The starting design was an 86-residue helical minibinder that laid its long first helix across the strands and loops of its target, an (S)-ureidoglycine aminohydrolase cupin domain-containing protein from Pseudonocardia.

Target sequence: MSQLLGNAFSAELDWKPKTPTLRTGARYLDSLTADTAVDVWGAEVGEYEGVTADEIFVVLEGKAEVTFHRTGETIVIGPGDIVRLFAGDTDTWRTIETIRKVSFYVPPVESGS

Starting design: MLDYSKYSEEDREKFIDFLRRKLWRVYRYVKFIYFTSDEKERKKAEEKLEKALEELEKDEELKELLKNPALAELYYQYMDLLFNNP

Predicted starting complex, target first:
Amino acid sequence: MSQLLGNAFSAELDWKPKTPTLRTGARYLDSLTADTAVDVWGAEVGEYEGVTADEIFVVLEGKAEVTFHRTGETIVIGPGDIVRLFAGDTDTWRTIETIRKVSFYVPPVESGS
Amino acid sequence: MLDYSKYSEEDREKFIDFLRRKLWRVYRYVKFIYFTSDEKERKKAEEKLEKALEELEKDEELKELLKNPALAELYYQYMDLLFNNP
């Protein structure tokens, strides 16, 4: 089994409806049962809501506004931006230009529980 | 989804702690099942999700958490959004 998981820029995503008018896409690059996980994710232009996990992502392409419901903060993200998401939140994404990002999930390893 | 400002810091922390310890695998399985085009892998993930949900139904910590109306609201809305809009 290779230690090369994939390429964040060229990975082909499985695109699925998020709303009647837009899709989001994903490619899972690591084991489903691993304590850490990595995927490449994309979102078409449009607005939608989602739930969050403990995640750090790097935007590779596109532009979006993201509003975090726990704090009410809105950020604008584009290529090179690094964002931390927290488990237990929800957010609203307004994708302005089709997003591609690589995501690393940061599970509660420190708790040991 | 609910604005967290209506919940005490204690309730939010308790929900988030529960989610991290008990719902992380559910989150991953739901997302993977929705996106994967590999039928064999989807079926394996569906079996894992089913088992995780069965364990959740019996979880005494969840039963206790749900006695608090605020935590129950957070839990059900989180689960509803996760399952209905992965």

All structures and outcomes described here were computed by a model, and none was measured.

Along helix 1, the binder's Leu19 rested on target Ala87 and Gly88, its Trp24 on target Tyr105, and its Tyr27 on target Val51 to Ala53. At the far end, binder Phe35 lay against target Lys16, Thr24, Gly25, Ala26 and Tyr28. From helix 4, Tyr78 and Leu81 covered target Val51. Each mutant was built from, and compared with, the best design so far, called the working design.

## Mutant 1: I16V

I16V left the predicted likelihood of binding about the same. In helix 1, isoleucine had only grazed target Ala87 and Gly88, and the smaller valine was similarly peripheral, so there was apparently little packing to lose. The mutation was not kept.

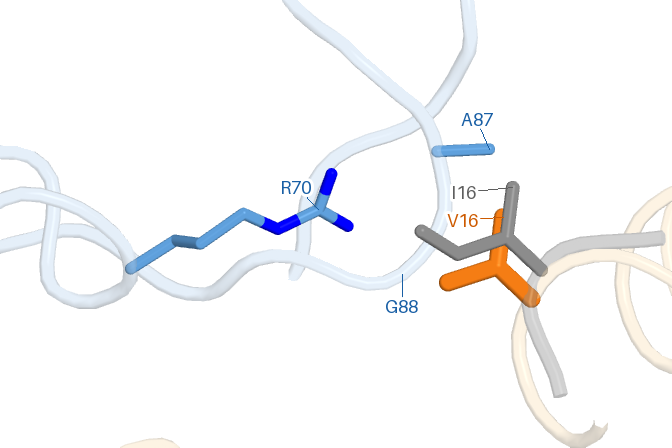
I16V, with the old side chain in gray, the new one in orange, and target Arg70, Ala87 and Gly88 in blue. The close-ups each come from a single predicted structure, whose polar contacts are dashed; the text follows the consensus of the predictions, so the two can differ.

## Mutant 2: T36I/Y78R

T36I/Y78R was much less likely to bind, by the model. Binder Arg78 hardly reached target Val51, which the tyrosine had covered, loop residue Ile36 found no steady partner, and the binder shifted. Replacing a ring with a charge beside a hydrophobic residue was a plausible cause, though neither mutation was tested alone.

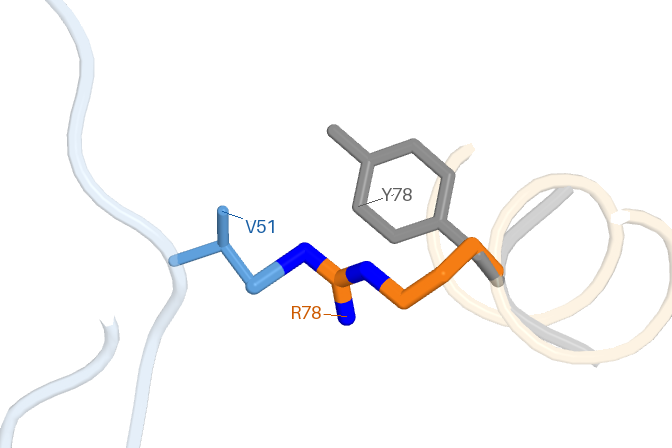
Y78R near target Val51, with the old binder laid onto the new pose.

## Mutant 3: K48I

With K48I, the model found binding about as likely as before. The helix 2 lysine had leaned on target Thr33, which isoleucine only brushed, while binder Ala45 gained contact with target Leu32. These small changes may have offset each other, and the starting design stayed.

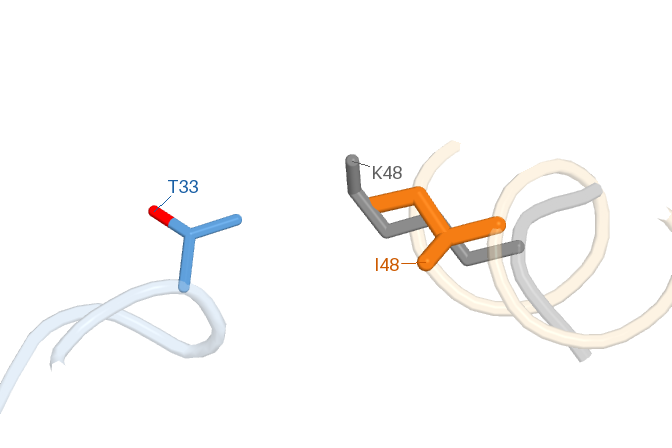
K48I beside target Thr33.

## Mutant 4: R12I

R12I made binding more likely, by the model, and gave the new working design. Early in helix 1, Arg12 had lacked a steady target contact. Isoleucine lightly touched target Arg70, and binder Glu9 gained a salt bridge to that residue. Removing a positive charge near the target arginine may have let it settle against the binder.

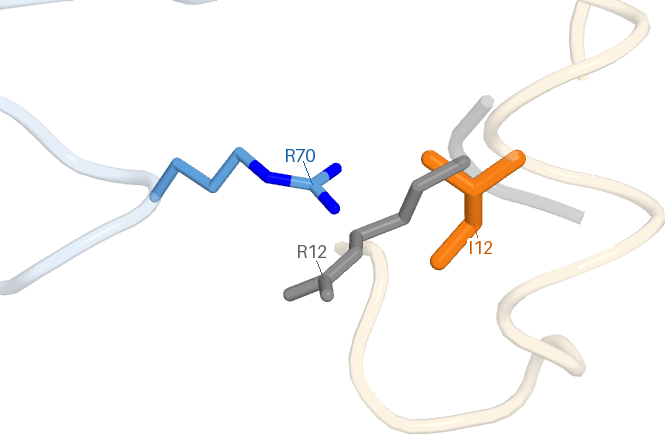
R12I beside target Arg70.

## Mutant 5: R25K

R25K made no clear difference to the modelled chance of binding and was dropped. The helix 1 arginine had formed a salt bridge with target Asp35 and hydrogen bonds to the target backbone at Leu32 and Thr33. Lysine kept none of these, suggesting that they contributed little, as is common for polar contacts competing with water.

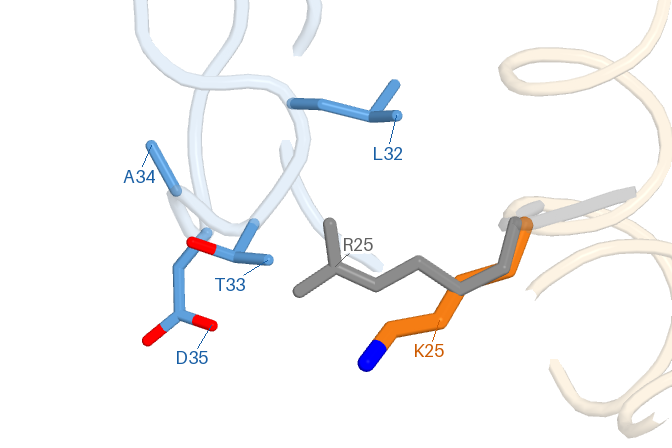
R25K with target Leu32, Thr33, Ala34 and Asp35.

## Mutant 6: L19K/K31R/F35M

The model rated L19K/K31R/F35M far less likely to bind. Along helix 1, Lys19 gained a hydrogen bond to target Gly88, and Arg31 a salt bridge with target Asp39. Met35, however, lost the ring's contacts with target Thr24 and Tyr28 and the backbone bond to target Lys16. The new polar contacts apparently could not make up for replacing the ring, the leucine or both.

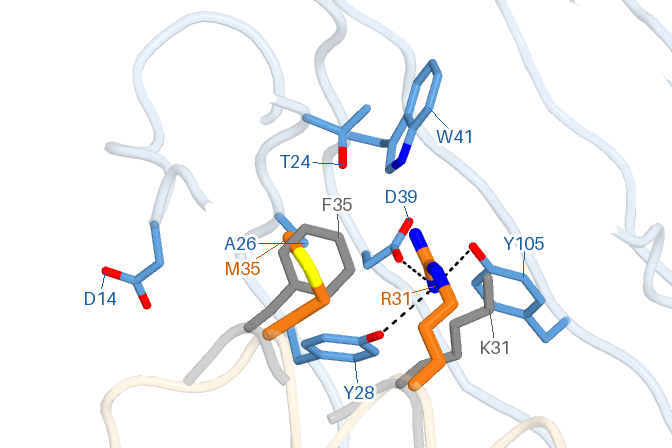
F35M and K31R with target Thr24, Tyr28, Asp39 and Tyr105.

## Mutant 7: Y29S/F35Q/L81T

Y29S/F35Q/L81T lowered the predicted likelihood of binding. Binder Ser29 gave up tyrosine's packing against target Leu32, and Gln35 traded several ring contacts for hydrogen bonds to target Asp14 and Thr24. Binder Thr81 sat against target Val51. The loss of aromatic surface from helix 1 may have mattered, but the effects could not be separated.

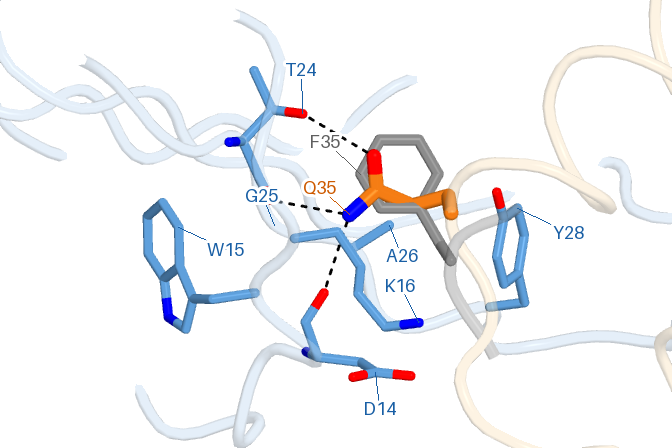
F35Q among target Asp14, Lys16, Thr24 and Tyr28.

## Mutant 8: L19R/R21K

Binding was much less likely with L19R/R21K, according to the model. Binder Arg19 packed against target Ala87 and Gly88 and bonded to the backbone of target Thr52, while Lys21, also in helix 1, lost only faint contacts around target Pro108. The contacts did not explain so large a drop.

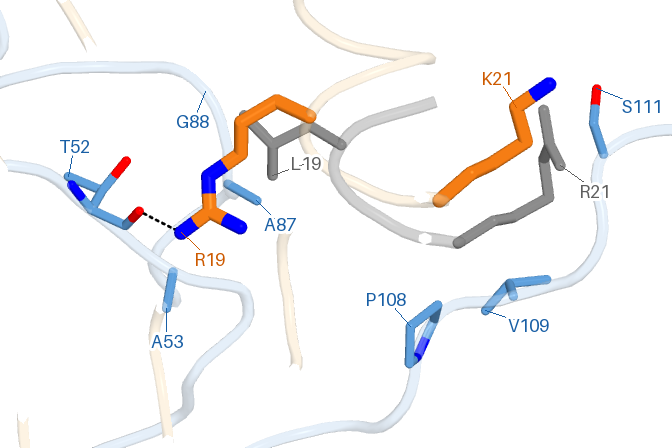
L19R and R21K with target Thr52, Ala87, Gly88 and Pro108.

## Mutant 9: K31M/F32V/S37N

K31M/F32V/S37N was about as likely to bind as the working design, by the model, and was not adopted. Binder Met31 removed a positive charge near target Lys18, and Val32 preserved packing against target Tyr28 and Leu32. In the loop after helix 1, Asn37 added hydrogen bonds to target Asp14 and Lys16. A level result like this could conceal opposing effects.

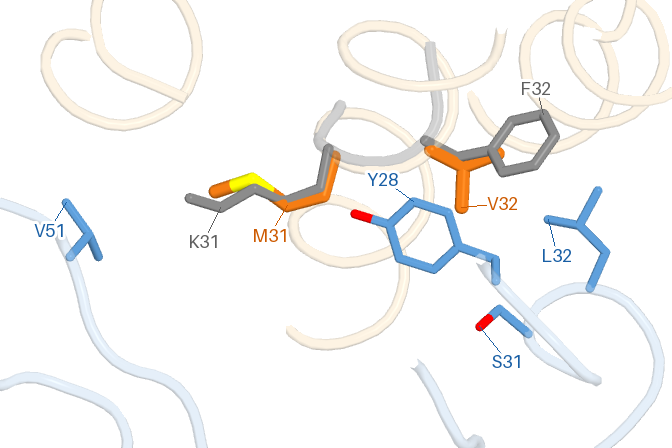
F32V and K31M with target Tyr28, Ser31, Leu32 and Val51.

## Mutant 10: Y34Q/N85S

Y34Q/N85S sharply reduced the modelled chance of binding. Binder Tyr34 had packed along target Lys16 and bonded to the backbone of target Pro17, and glutamine did neither. Near the binder's C-terminus, Ser85 lost the backbone bond to target Lys18. Both mutations loosened the hold on one target strand, a likely reason for the drop.

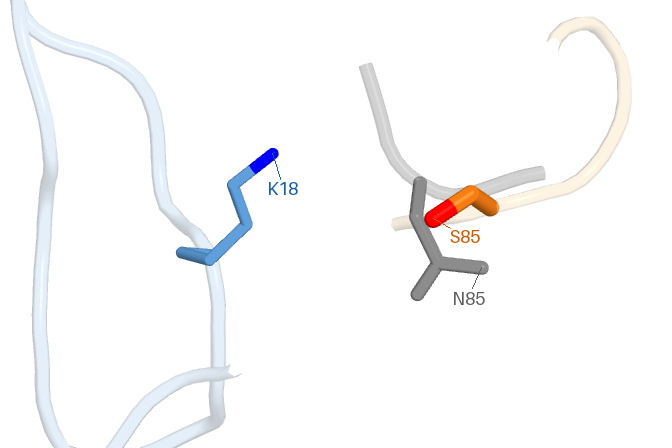
N85S beside target Lys18.

## Mutant 11: R20I/F32W

By the model, R20I/F32W was less likely to bind. In helix 1, Ile20 could not keep arginine's salt bridge with target Asp54, and Trp32 retained target Tyr28 but lost target Leu32. Either change could have been responsible, and the larger ring brought no new packing partner.

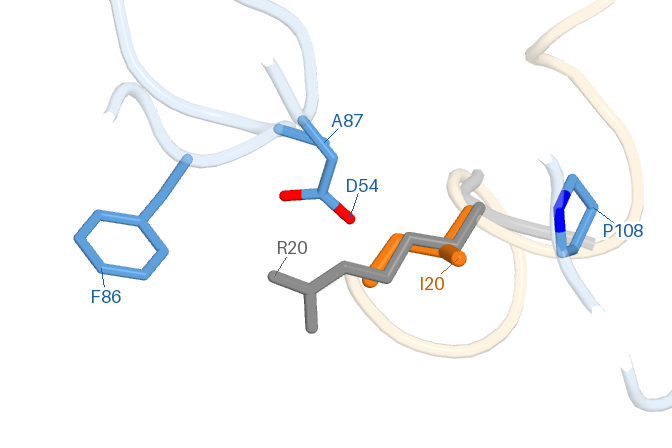
R20I with target Asp54, Phe86, Ala87 and Pro108.

## Mutant 12: E9Q/R28K/T36N

The predicted likelihood of binding held steady with E9Q/R28K/T36N, which was not kept. Binder Gln9 lost the salt bridge to target Arg70, so that bridge seemed dispensable here. Binder Lys28, like arginine, donated hydrogen bonds to the target backbone at Ser31, Leu32 and Ala34, and binder Asn36 stayed peripheral.

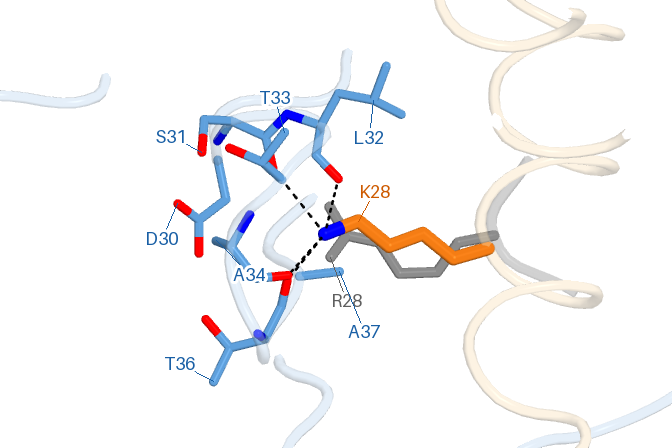
R28K with target Ser31, Leu32, Ala34 and Thr36.

## Mutant 13: F35Q/S37R

F35Q/S37R made binding less likely in the model. Binder Gln35 bonded to the backbone of target Asp14 and Thr24 but again let go of target Lys16. Binder Arg37 exchanged serine's hydrogen bond with target Asp14 for one to the backbone of target Trp15. A second decline involving F35Q hinted that this position preferred a ring.

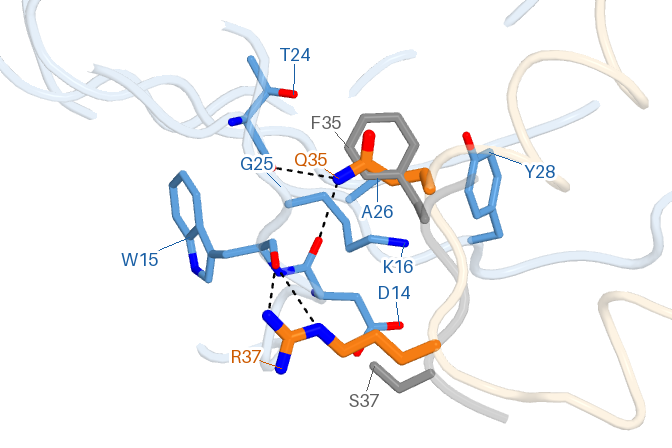
F35Q and S37R with target Asp14, Trp15, Lys16 and Thr24.

## Mutant 14: F32V/S37N

F32V/S37N was more likely to bind, by the model, and joined R12I in the working design. Binder Val32 still reached target Tyr28 and Leu32. Binder Asn37 held target Asp14 through both backbone and side chain and also bonded to target Lys16, plausibly securing the loop.

Mutant 9 differed only by K31M, which had therefore cancelled this gain. The contacts did not show why binder Lys31, close to another positive charge, was preferred.

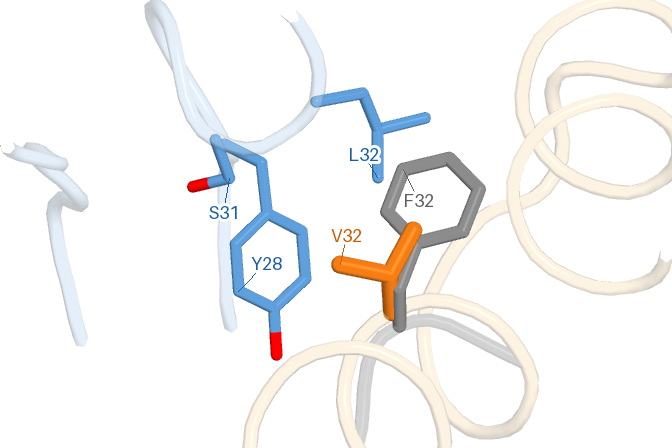
F32V with target Tyr28, Ser31 and Leu32.

## Mutant 15: K31I/N37K

With K31I/N37K, the computed likelihood of binding fell. Binder Ile31 gained packing against target Tyr28, but binder Lys37 lost asparagine's side-chain bonds to target Asp14 and Lys16 and formed no salt bridge in return. The broken network, the removal of binder Lys31 or both could have accounted for the decline.

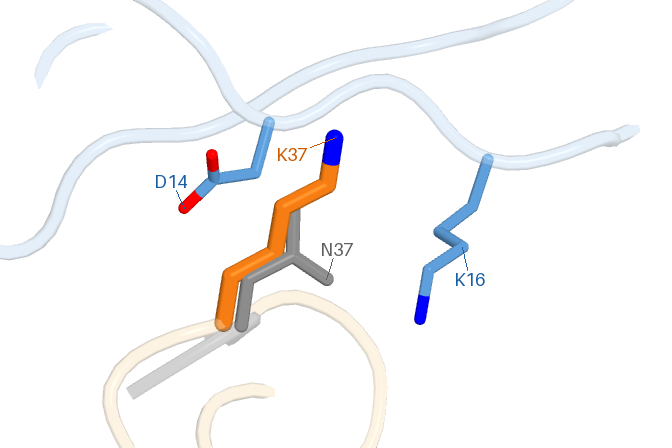
N37K beside target Asp14 and Lys16.

## Mutant 16: I16Q/F35H/L81V

The model judged I16Q/F35H/L81V more likely to bind, and all three mutations were carried forward. Binder Gln16 formed hydrogen bonds to target Arg70 and the backbone of target Ala87. Binder His35 kept most of phenylalanine's packing while bonding to target Thr24 and Tyr28, and binder Val81 stayed on target Val51. Adding hydrogen bonds while largely preserving packing probably helped, though no single mutation could be credited.

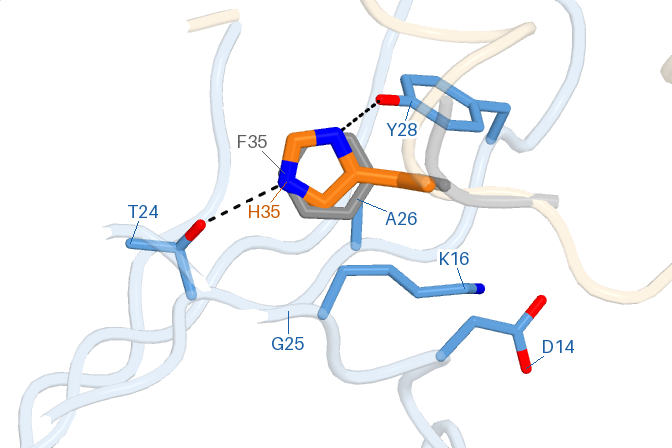
F35H among target Lys16, Thr24, Gly25, Ala26 and Tyr28.

## Mutant 17: I12N/R25P/V81K

I12N/R25P/V81K left the design far less likely to bind, by the model. Binder Asn12 still lay against target Arg70, and binder Lys81 even gained a salt bridge with target Glu49, so their contacts explained little. Binder Pro25 had no steady partner and, lacking a backbone NH, may have disturbed the middle of helix 1.

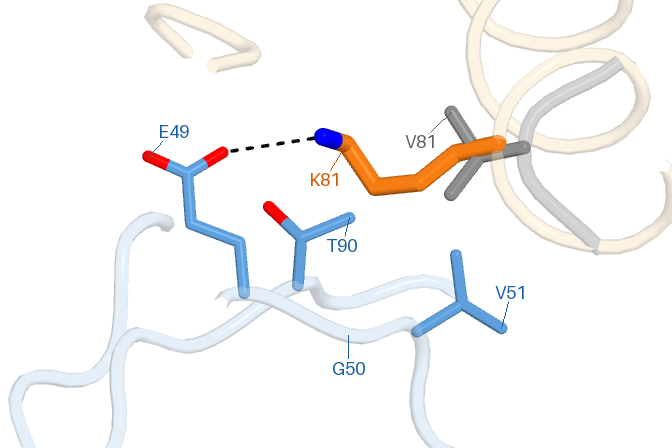
V81K with target Glu49, Gly50, Val51 and Thr90.

## Mutant 18: L19S/W24I/N85E

For L19S/W24I/N85E, the model made binding much less likely. Binder Trp24 had spanned target Asp35, Pro107 and Pro108, whereas isoleucine made only glancing contacts. Binder Ser19 touched target Ala87, and binder Glu85 kept the backbone bond to target Lys18 but lost its packing there. Losing the broad indole ring was one plausible cause.

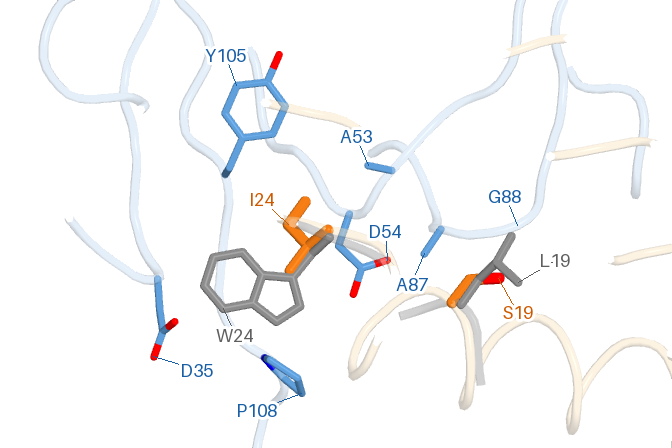
W24I and L19S with target Asp35, Ala87, Tyr105 and Pro108.

## The final design

The best design was mutant 16, which carried R12I/I16Q/F32V/F35H/S37N/L81V. By the model, it was far more likely to bind than the starting design, and its interface was predicted with confidence.

Final sequence: MLDYSKYSEEDIEKFQDFLRRKLWRVYRYVKVIYHTNDEKERKKAEEKLEKALEELEKDEELKELLKNPALAELYYQYMDVLFNNP

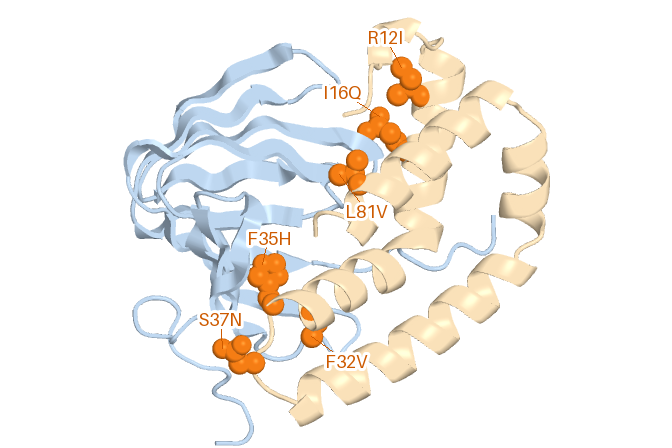
The final complex, with the target in pale blue, the binder in pale orange, and side chains that differ from the start as orange spheres.

The predictions favored a binder whose first helix was secured at both ends, although most preferences were inferred from combined mutations. Near target Arg70, they favored hydrophobic Ile12 over arginine, the only improvement made by a lone mutation, and a hydrogen-bonding Gln16. At the other end, they favored a compact Val32, an aromatic Tyr34, a ring at 35 such as histidine that could both pack and bond, and Asn37 to link target Asp14 and Lys16.

Between those ends, the best design kept the broad rings of binder Trp24 and Tyr27 and a basic hydrogen-bond donor at 28. Binder Tyr78 and a nonpolar residue at 81 covered target Val51, while binder Asn85 held target Lys18.

The predictions disfavored mutants that replaced binder Leu19 with a polar or charged residue, removed the rings at 24, 34, 35 or 78, changed Asn85, or put proline in helix 1. They also favored keeping binder Lys31 despite the like charge nearby. Overall, they favored new polar contacts where the existing packing survived, and an extra salt bridge was no assurance of better predicted binding.